# Nanobody substitutions at a tryptophan-bearing surface of RsfS

A strand-borne tryptophan distinguishes this site on the ribosomal silencing factor RsfS from an unclassified Candidatus Omnitrophota bacterium. Every structure and outcome described here came from computation, and no affinity was measured.

Target: MQPKRIALLSRDAALDKKAENPVILDVGKLTSVARYFVITHGNSDRHVKAIAENIIDTAKSKHLKVYHREGLEDGRWVLLDLGNVLVHVFYRETRDFYGLERLWGDAKKV

Starting nanobody: QVQLVESGGGLVQPGRSLRLSCAASGYDSGLMFMAWYRQAPGKQRELVASIYLEGKTYYADSVKGRFTISRDNGKNTVYLQMNSLKPEDTAVYYCNVGPPSYWGQGTQVTVSS

This is the structural model for those sequences.
């Protein structure tokens, strides 16, 4: 599956669980770590976990490999590594606190 | 368990330099995000600088041009070079890494004549 399609699928899976303000950043010209970052937040640690788990389940239903996952246990900052797409699911207050979107403020939004 | 060890803080005169370092141990994989935060008495902890795995950096406006963040991925260590220090830079400086997020215990930086 093409990386942009994986990013859109991840965003849609997040929205299915009421994730807030999802953004897709095209970082392919800025870094070799991934082609896209998907960034969103939930309103509680349980909400963040539900969003992240639905993204994982949706990816697996499409036969996509989930290479790595971090932060699911505490639900404050979850990283899902889908290869060319990195998904970050934050608890609402931690999204601005870590400033990942400021770090990548020069990336084009999809 | 993951441990973060900060070093390099101290008392210095205005205009001088300090170099902070923070070594992360207990990780099995590479760290995606490393950052320095600071907290002055009575204030909230604020982001000073951050650095991503491939070297992408961010700086707070108050430190741009004076502070430089860097990392050594082989040692899982992040550095903060602080030049042209001002009294306003006085704070406890905290190392942060993640995800998942871990914090050091802090190192005091005092800039005073």
């Amino acid at each position: 599956m093409q990386p942009k399609r994986i990013a859109l699928l991840s965003r849609d899976a997040a929205l299915d669980k009421k994730a807030e303000n999802p953004v897709i950043l095209d970082v392919g010209k800025l870094t070799s770590v991934a082609r896209y970052f998907v960034i969103t937040h939930g309103n509680s640690d349980r909400h963040v976990k539900a969003i992240a788990e639905n993204i994982i389940d949706t990816a697996k239903s499409k036969h996509l490999k989930v290479y790595h996952r971090e932060g699911l246990e505490d639900g404050r900052w979850v990283l899902l590594d889908l290869g060319n797409v990195l998904v970050h699911v934050f608890y609402r207050e931690t999204r601005d606190f870590y400033g990942l979107e400021r770090l990548w403020g020069d990336a084009k939004k999809v | 368990q993951v441990q973060l060890v900060e070093s390099g803080g101290g008392l210095v005169q205005p205009g001088r330099s300090l170099r902070l370092s923070c070594a992360a141990s207990g990780y099995d994989s590479g760290l995606m995000f490393m950052a320095w935060y600071r907290q002055a008495p009575g204030k909230q902890r604020e982001l000073v600088a951050s650095i991503y795995l491939e070297g992408k950096t961010y700086y707070a406006d108050s430190v741009k041009g004076r502070f430089t963040i860097s990392r050594d991925n082989g040692k899982n260590t992040v550095y903060l070079q602080m030049n042209s220090l001002k009294p306003e830079d006085t704070a406890v400086y905290y190392c942060n890494v993640g995800p998942p997020s871990y914090w050091g215990q802090g190192t005091q930086v005092t800039v005073s004549s």

Residues were numbered sequentially along each chain, without an antibody numbering scheme. All substitutions were in the binder, and each mutant was compared with the parent, the best design up to that point.

## 1. F33L/N96S/G98I/P99L

This mutant was predicted to bind far worse than the starting design. In the parent, CDR1 F33 lay against target W77 and Y98, and CDR3 P99 against target W77 and L79. Binder N96 and G98 only grazed the surface. The mutant could not be placed reliably, and no single substitution could be blamed.

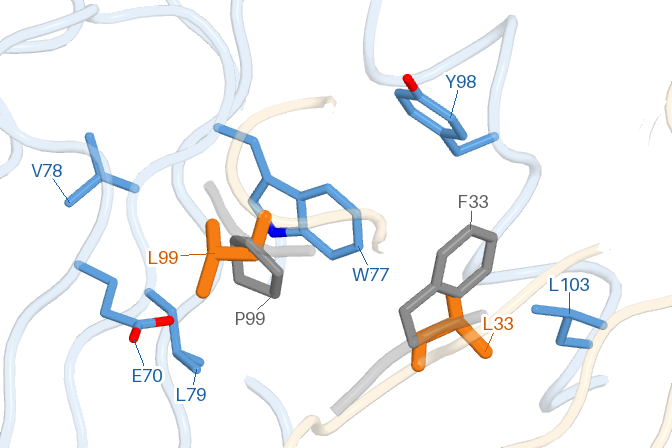
P99L and F33L near target W77, L79 and Y98, with old side chains gray, new ones orange and target residues blue. In every panel, a dashed line is a polar contact in that particular model; the text follows the consensus of the predictions, so the two can differ.

## 2. S29P/K56R/Y58R/N96T

Predicted affinity was much lower, and the binding mode became uncertain. CDR2 K56 had formed a salt bridge with target D106, while binder Y58 rested on target R102 and L103. Arginine could preserve that bridge, but at position 58 it may have been repelled by R102. Binder S29 and N96 had made only marginal contact.

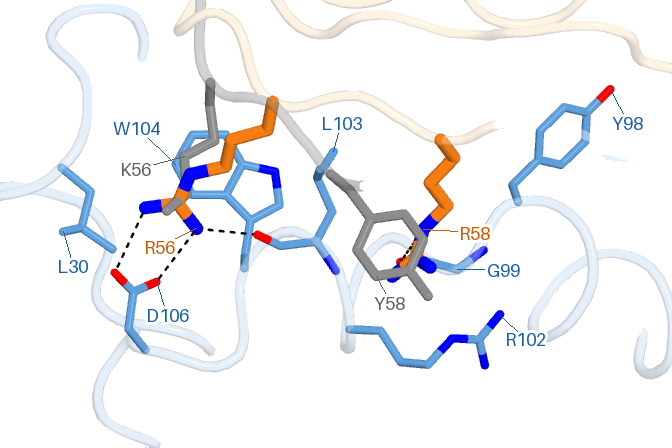
K56R and Y58R beside target R102, L103, W104 and D106.

## 3. S29G/M32I/Y58E/S101P

These substitutions were predicted to impair binding severely, leaving no dependable model of the complex. CDR1 M32 had touched target L86, and CDR3 S101 had hydrogen-bonded to target Y98, which proline cannot do with its side chain. Glutamate at binder 58 complemented the charge of target R102 but gave up the aromatic ring. Any of these changes could have contributed.

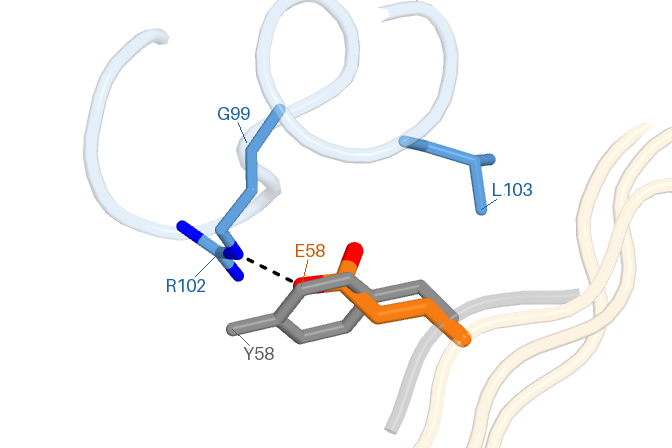
Y58E beside target R102 and L103.

## 4. F33L/E54D/Y58E/G98P

The mutant was predicted to bind much worse. It shortened CDR2 E54, which had hydrogen-bonded to target S32, and removed the binder rings lying against target W77 and L103. Proline also restricted the CDR3 backbone. With the pose unresolved, these effects could not be separated.

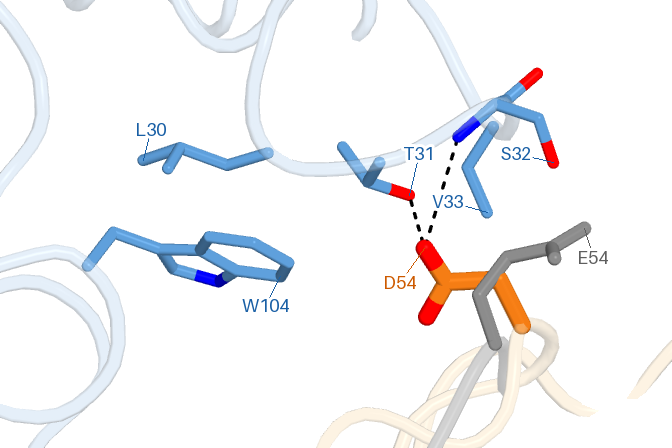
E54D near target T31, S32 and V33.

## 5. F33R

F33R alone lowered predicted affinity sharply. No credible pose emerged, but the parent suggested a reason: a charged group had replaced a nonpolar ring tucked against target W77 and Y98, where it would probably be costly to strip of water.

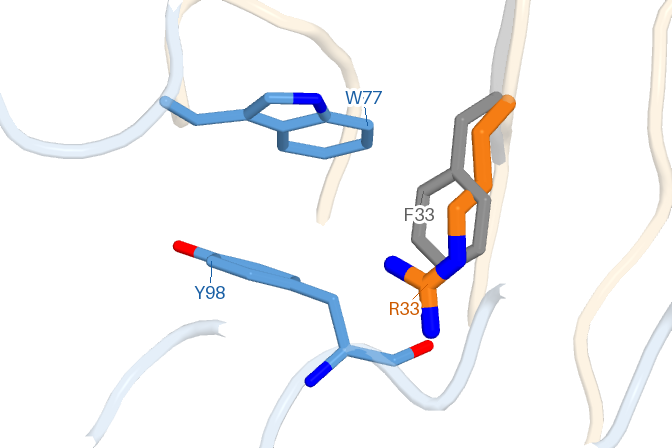
F33R laid onto the parent's pose, with target W77 and Y98.

## 6. S29A/F33I/E54K/G98D

Predicted binding was again far worse, and the orientation was undetermined. Isoleucine kept binder position 33 nonpolar. However, E54K reversed the charge beside target S32, and G98D introduced an acid near target W77. Either was a plausible liability, although neither was tested alone.

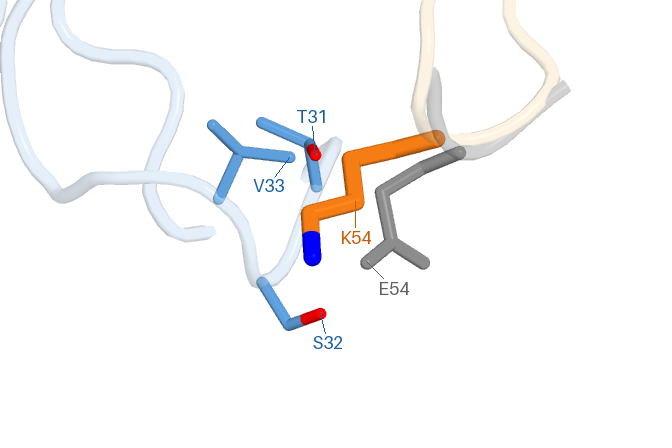
E54K laid onto the parent's pose, with target T31, S32 and V33.

## 7. L31F

L31F left predicted affinity essentially unchanged, and the starting design remained the parent. Neither side chain at this CDR1 position contacted the target consistently. Elsewhere, binder Y27 gained a hydrogen bond to target E70, binder E54 shifted its packing from target V33 to T31, and binder S101 stopped packing against target Y98.

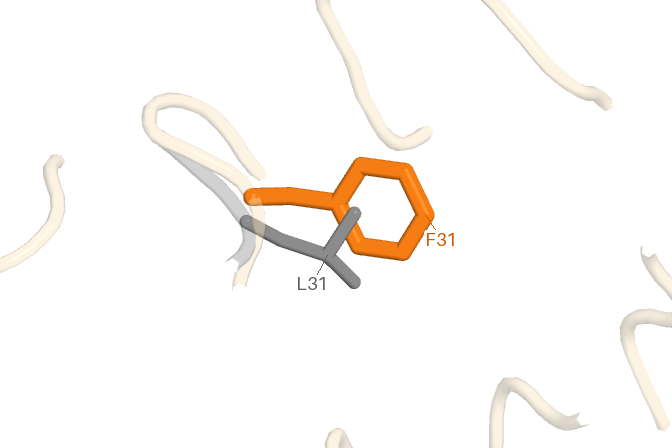
L31F, with no target residue close enough to be drawn.

## 8. L31F/F33I

This pair was predicted to bind better and became the parent. Binder I33 kept the contact with target W77 and exchanged target Y98 for L103, while binder F31 still had no stable partner. Binder Y52 moved from target F37 to V33, and binder Y27 and E54 gained hydrogen bonds to target E70 and T31, respectively.

Because L31F alone was neutral, the gain could be assigned to F33I in this background. The branched aliphatic side chain probably fitted well between target W77 and L103, although it had not rescued mutant 6.

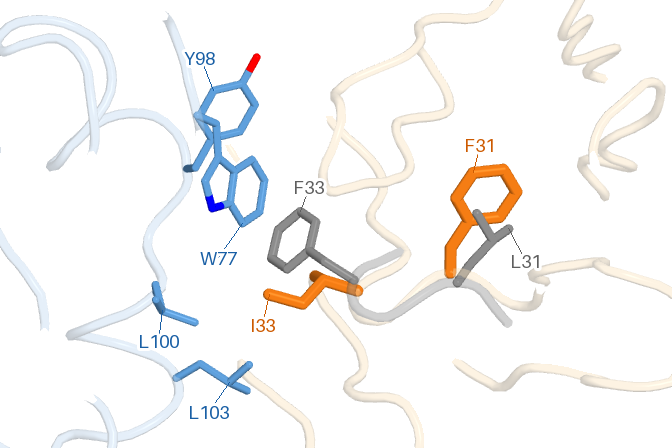
F33I and L31F, shown with target W77, Y98 and L103.

## 9. Y27L/Y52K

Y27L/Y52K was predicted to impair binding heavily, and no trustworthy complex was obtained. Leucine could not reproduce the hydrogen bond from CDR1 Y27 to target E70. Lysine placed a charge where CDR2 Y52 had covered target V33, L103 and W104, a hydrophobic patch probably ill suited to it.

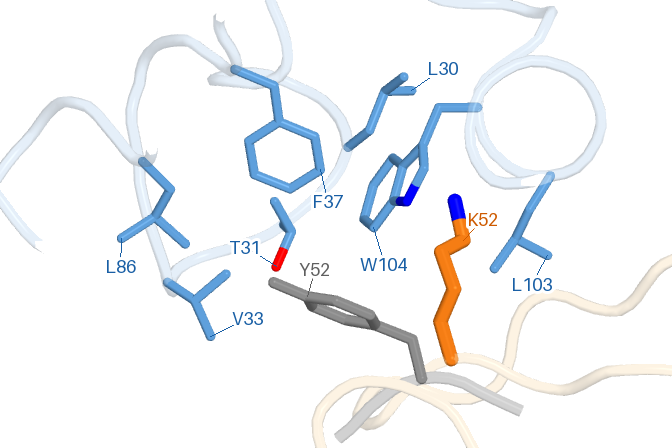
Y52K among target V33, L103 and W104.

## 10. M32S/Y52N/E54D/K56R

Predicted affinity was higher, and all four substitutions were carried forward. Binder R56 retained the lysine's packing on target L103 and W104, its hydrogen bond to the L103 backbone and its salt bridge with D106, and also reached target L30. Binder D54 kept hydrogen bonds to target T31 and the backbone of target S32, while the smaller binder N52 touched only target W104.

M32S gave up contacts with target L79 and L86, but binder F31 now met target V33 and L86, perhaps using the vacated space. Binder Y27 lost its bond to target E70. No substitution could be credited individually, though the result showed that the tyrosines' contacts were not all essential.

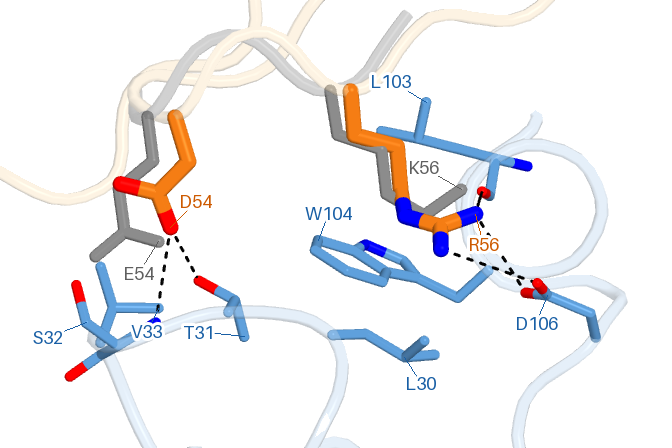
K56R and E54D with target L30, T31, S32, L103, W104 and D106.

## 11. S50G/D54P/R56Y/S101I

This combination was predicted to bind far worse. It removed the side chains that bonded to target T31, D106 and Y98, along with CDR2 S50, which had only brushed target L103. Losing so many polar anchors together may explain why the model found no convincing arrangement.

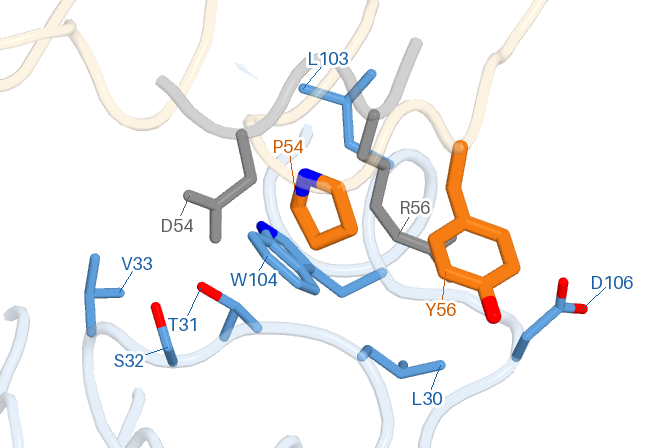
R56Y and D54P near target T31, S32, W104 and D106.

## 12. G30S/Y58E/N96T/P99I

Predicted affinity fell steeply, with no reliable pose. Binder Y58 had both packed against and hydrogen-bonded to target R102, and binder P99 had rested on target W77 and L79. Binder G30 and N96 were peripheral. Every mutant replacing Y58 or P99 had fared badly, but always alongside other substitutions.

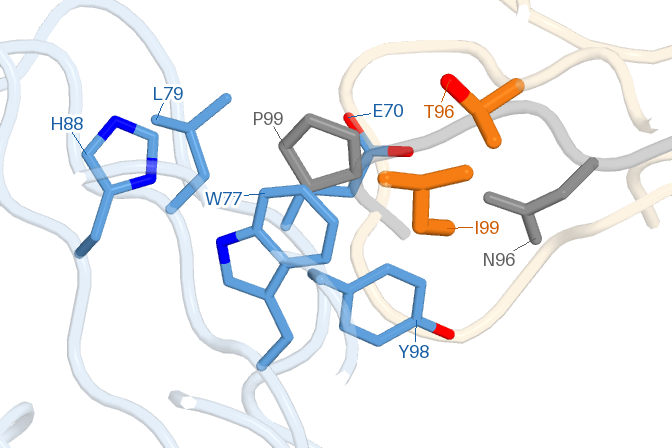
P99I and N96T near target W77, L79 and Y98.

## 13. D28T

D28T was predicted to improve binding and was adopted into the parent. Neither aspartate nor threonine at this CDR1 position made persistent contact with the target, so the contacts did not explain the gain. An effect on loop shape or net charge was possible.

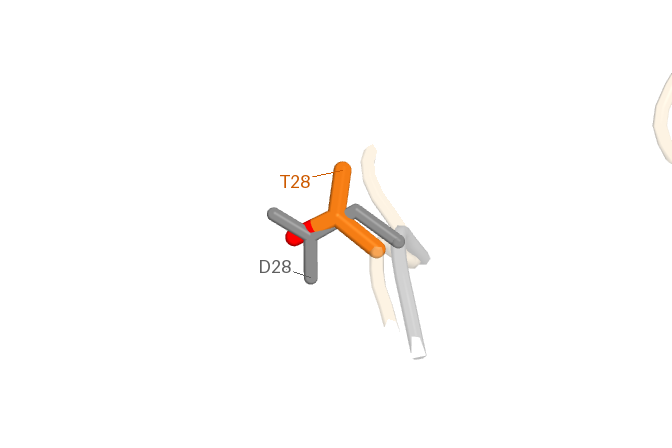
D28T, with no target residue near enough to appear.

## 14. G30V

G30V was predicted to bind about as well as the parent and was not retained. The CDR1 glycine had no steady contact, and valine only skimmed target H68 and D81, apparently too lightly to matter.

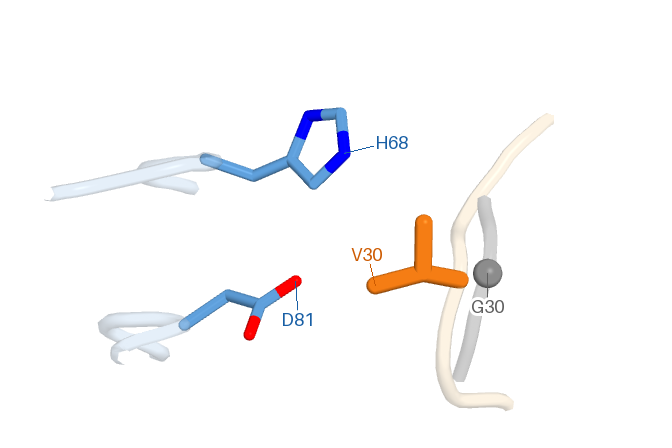
G30V near target H68 and D81.

## 15. P100T/S101W

Predicted affinity was little changed, so the parent was kept. In CDR3, P100 had leaned on target E70, whereas T100 hydrogen-bonded through its backbone to target Y98. Binder W101 lost the serine's hydrogen bond to Y98 but spread across target R76, F97 and Y98.

Elsewhere, binder F31 replaced I33 against target W77, binder Y27 met target E70, and binder D54 lost its bond to the target S32 backbone. Gains and losses appeared to cancel.

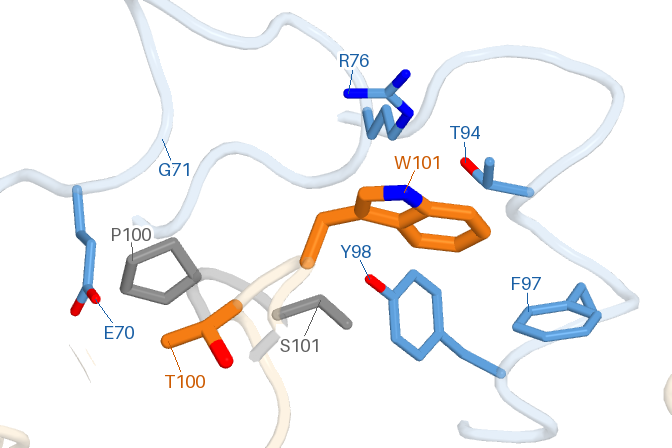
S101W and P100T near target E70, R76, F97 and Y98.

## 16. N96K

N96K was predicted to impair binding drastically, leaving the pose in doubt. The CDR3 asparagine had made only glancing contact with target Y98, so lost contacts were an unlikely cause. A long, charged lysine may have crowded the neighbouring aromatic residues or disturbed the loop.

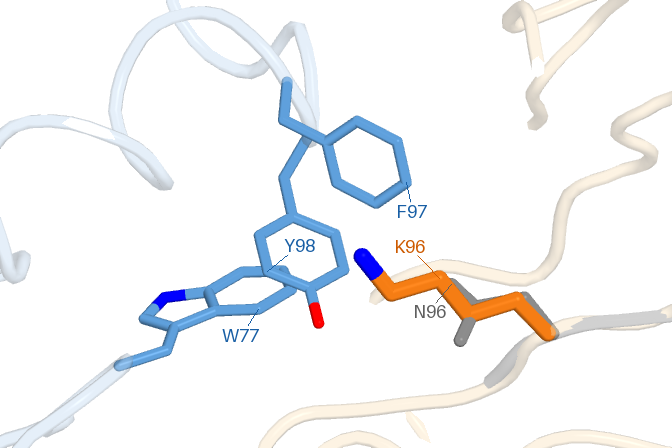
N96K laid onto the parent's pose, with target W77, F97 and Y98.

## The final design and the preferences of the site

The best design was mutant 13, which carried D28T/L31F/M32S/F33I/Y52N/E54D/K56R. It was predicted to bind far better than the starting nanobody, with a confidently modelled interface.

Final nanobody: QVQLVESGGGLVQPGRSLRLSCAASGYTSGFSIMAWYRQAPGKQRELVASINLDGRTYYADSVKGRFTISRDNGKNTVYLQMNSLKPEDTAVYYCNVGPPSYWGQGTQVTVSS

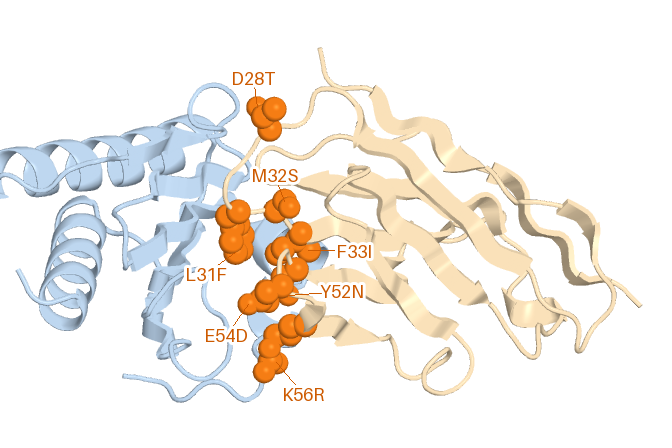
The final complex, with the target pale blue, the binder pale orange and side chains that differ from the start as orange spheres.

The predictions favored nonpolar side chains over the target's strands. Binder F31 ultimately covered target V33, F37, L79, L86 and H88, binder I33 bridged target W77 and L103, and binder P99 rested on target W77 and L79. Framework Y37 and W103, which were never varied, packed against target F97, with Y37 also bonding to its backbone.

Along the target's loops, the favored arrangement was polar: an acid at binder 54 for target T31 and S32, and a long basic side chain at binder 56 lying across target W104 to reach D106. Binder Y58 covered target R102 and L103. Asparagine sufficed at binder 52, threonine was preferred to aspartate at 28, and positions 30, 100 and 101 tolerated some change.

The clearest substitutions to avoid were arginine at binder 33 and lysine at 96, each of which greatly lowered predicted affinity alone. The evidence against lysine at 52 or 54, and against replacing Y58 or P99, was weaker because it came only from combined substitutions.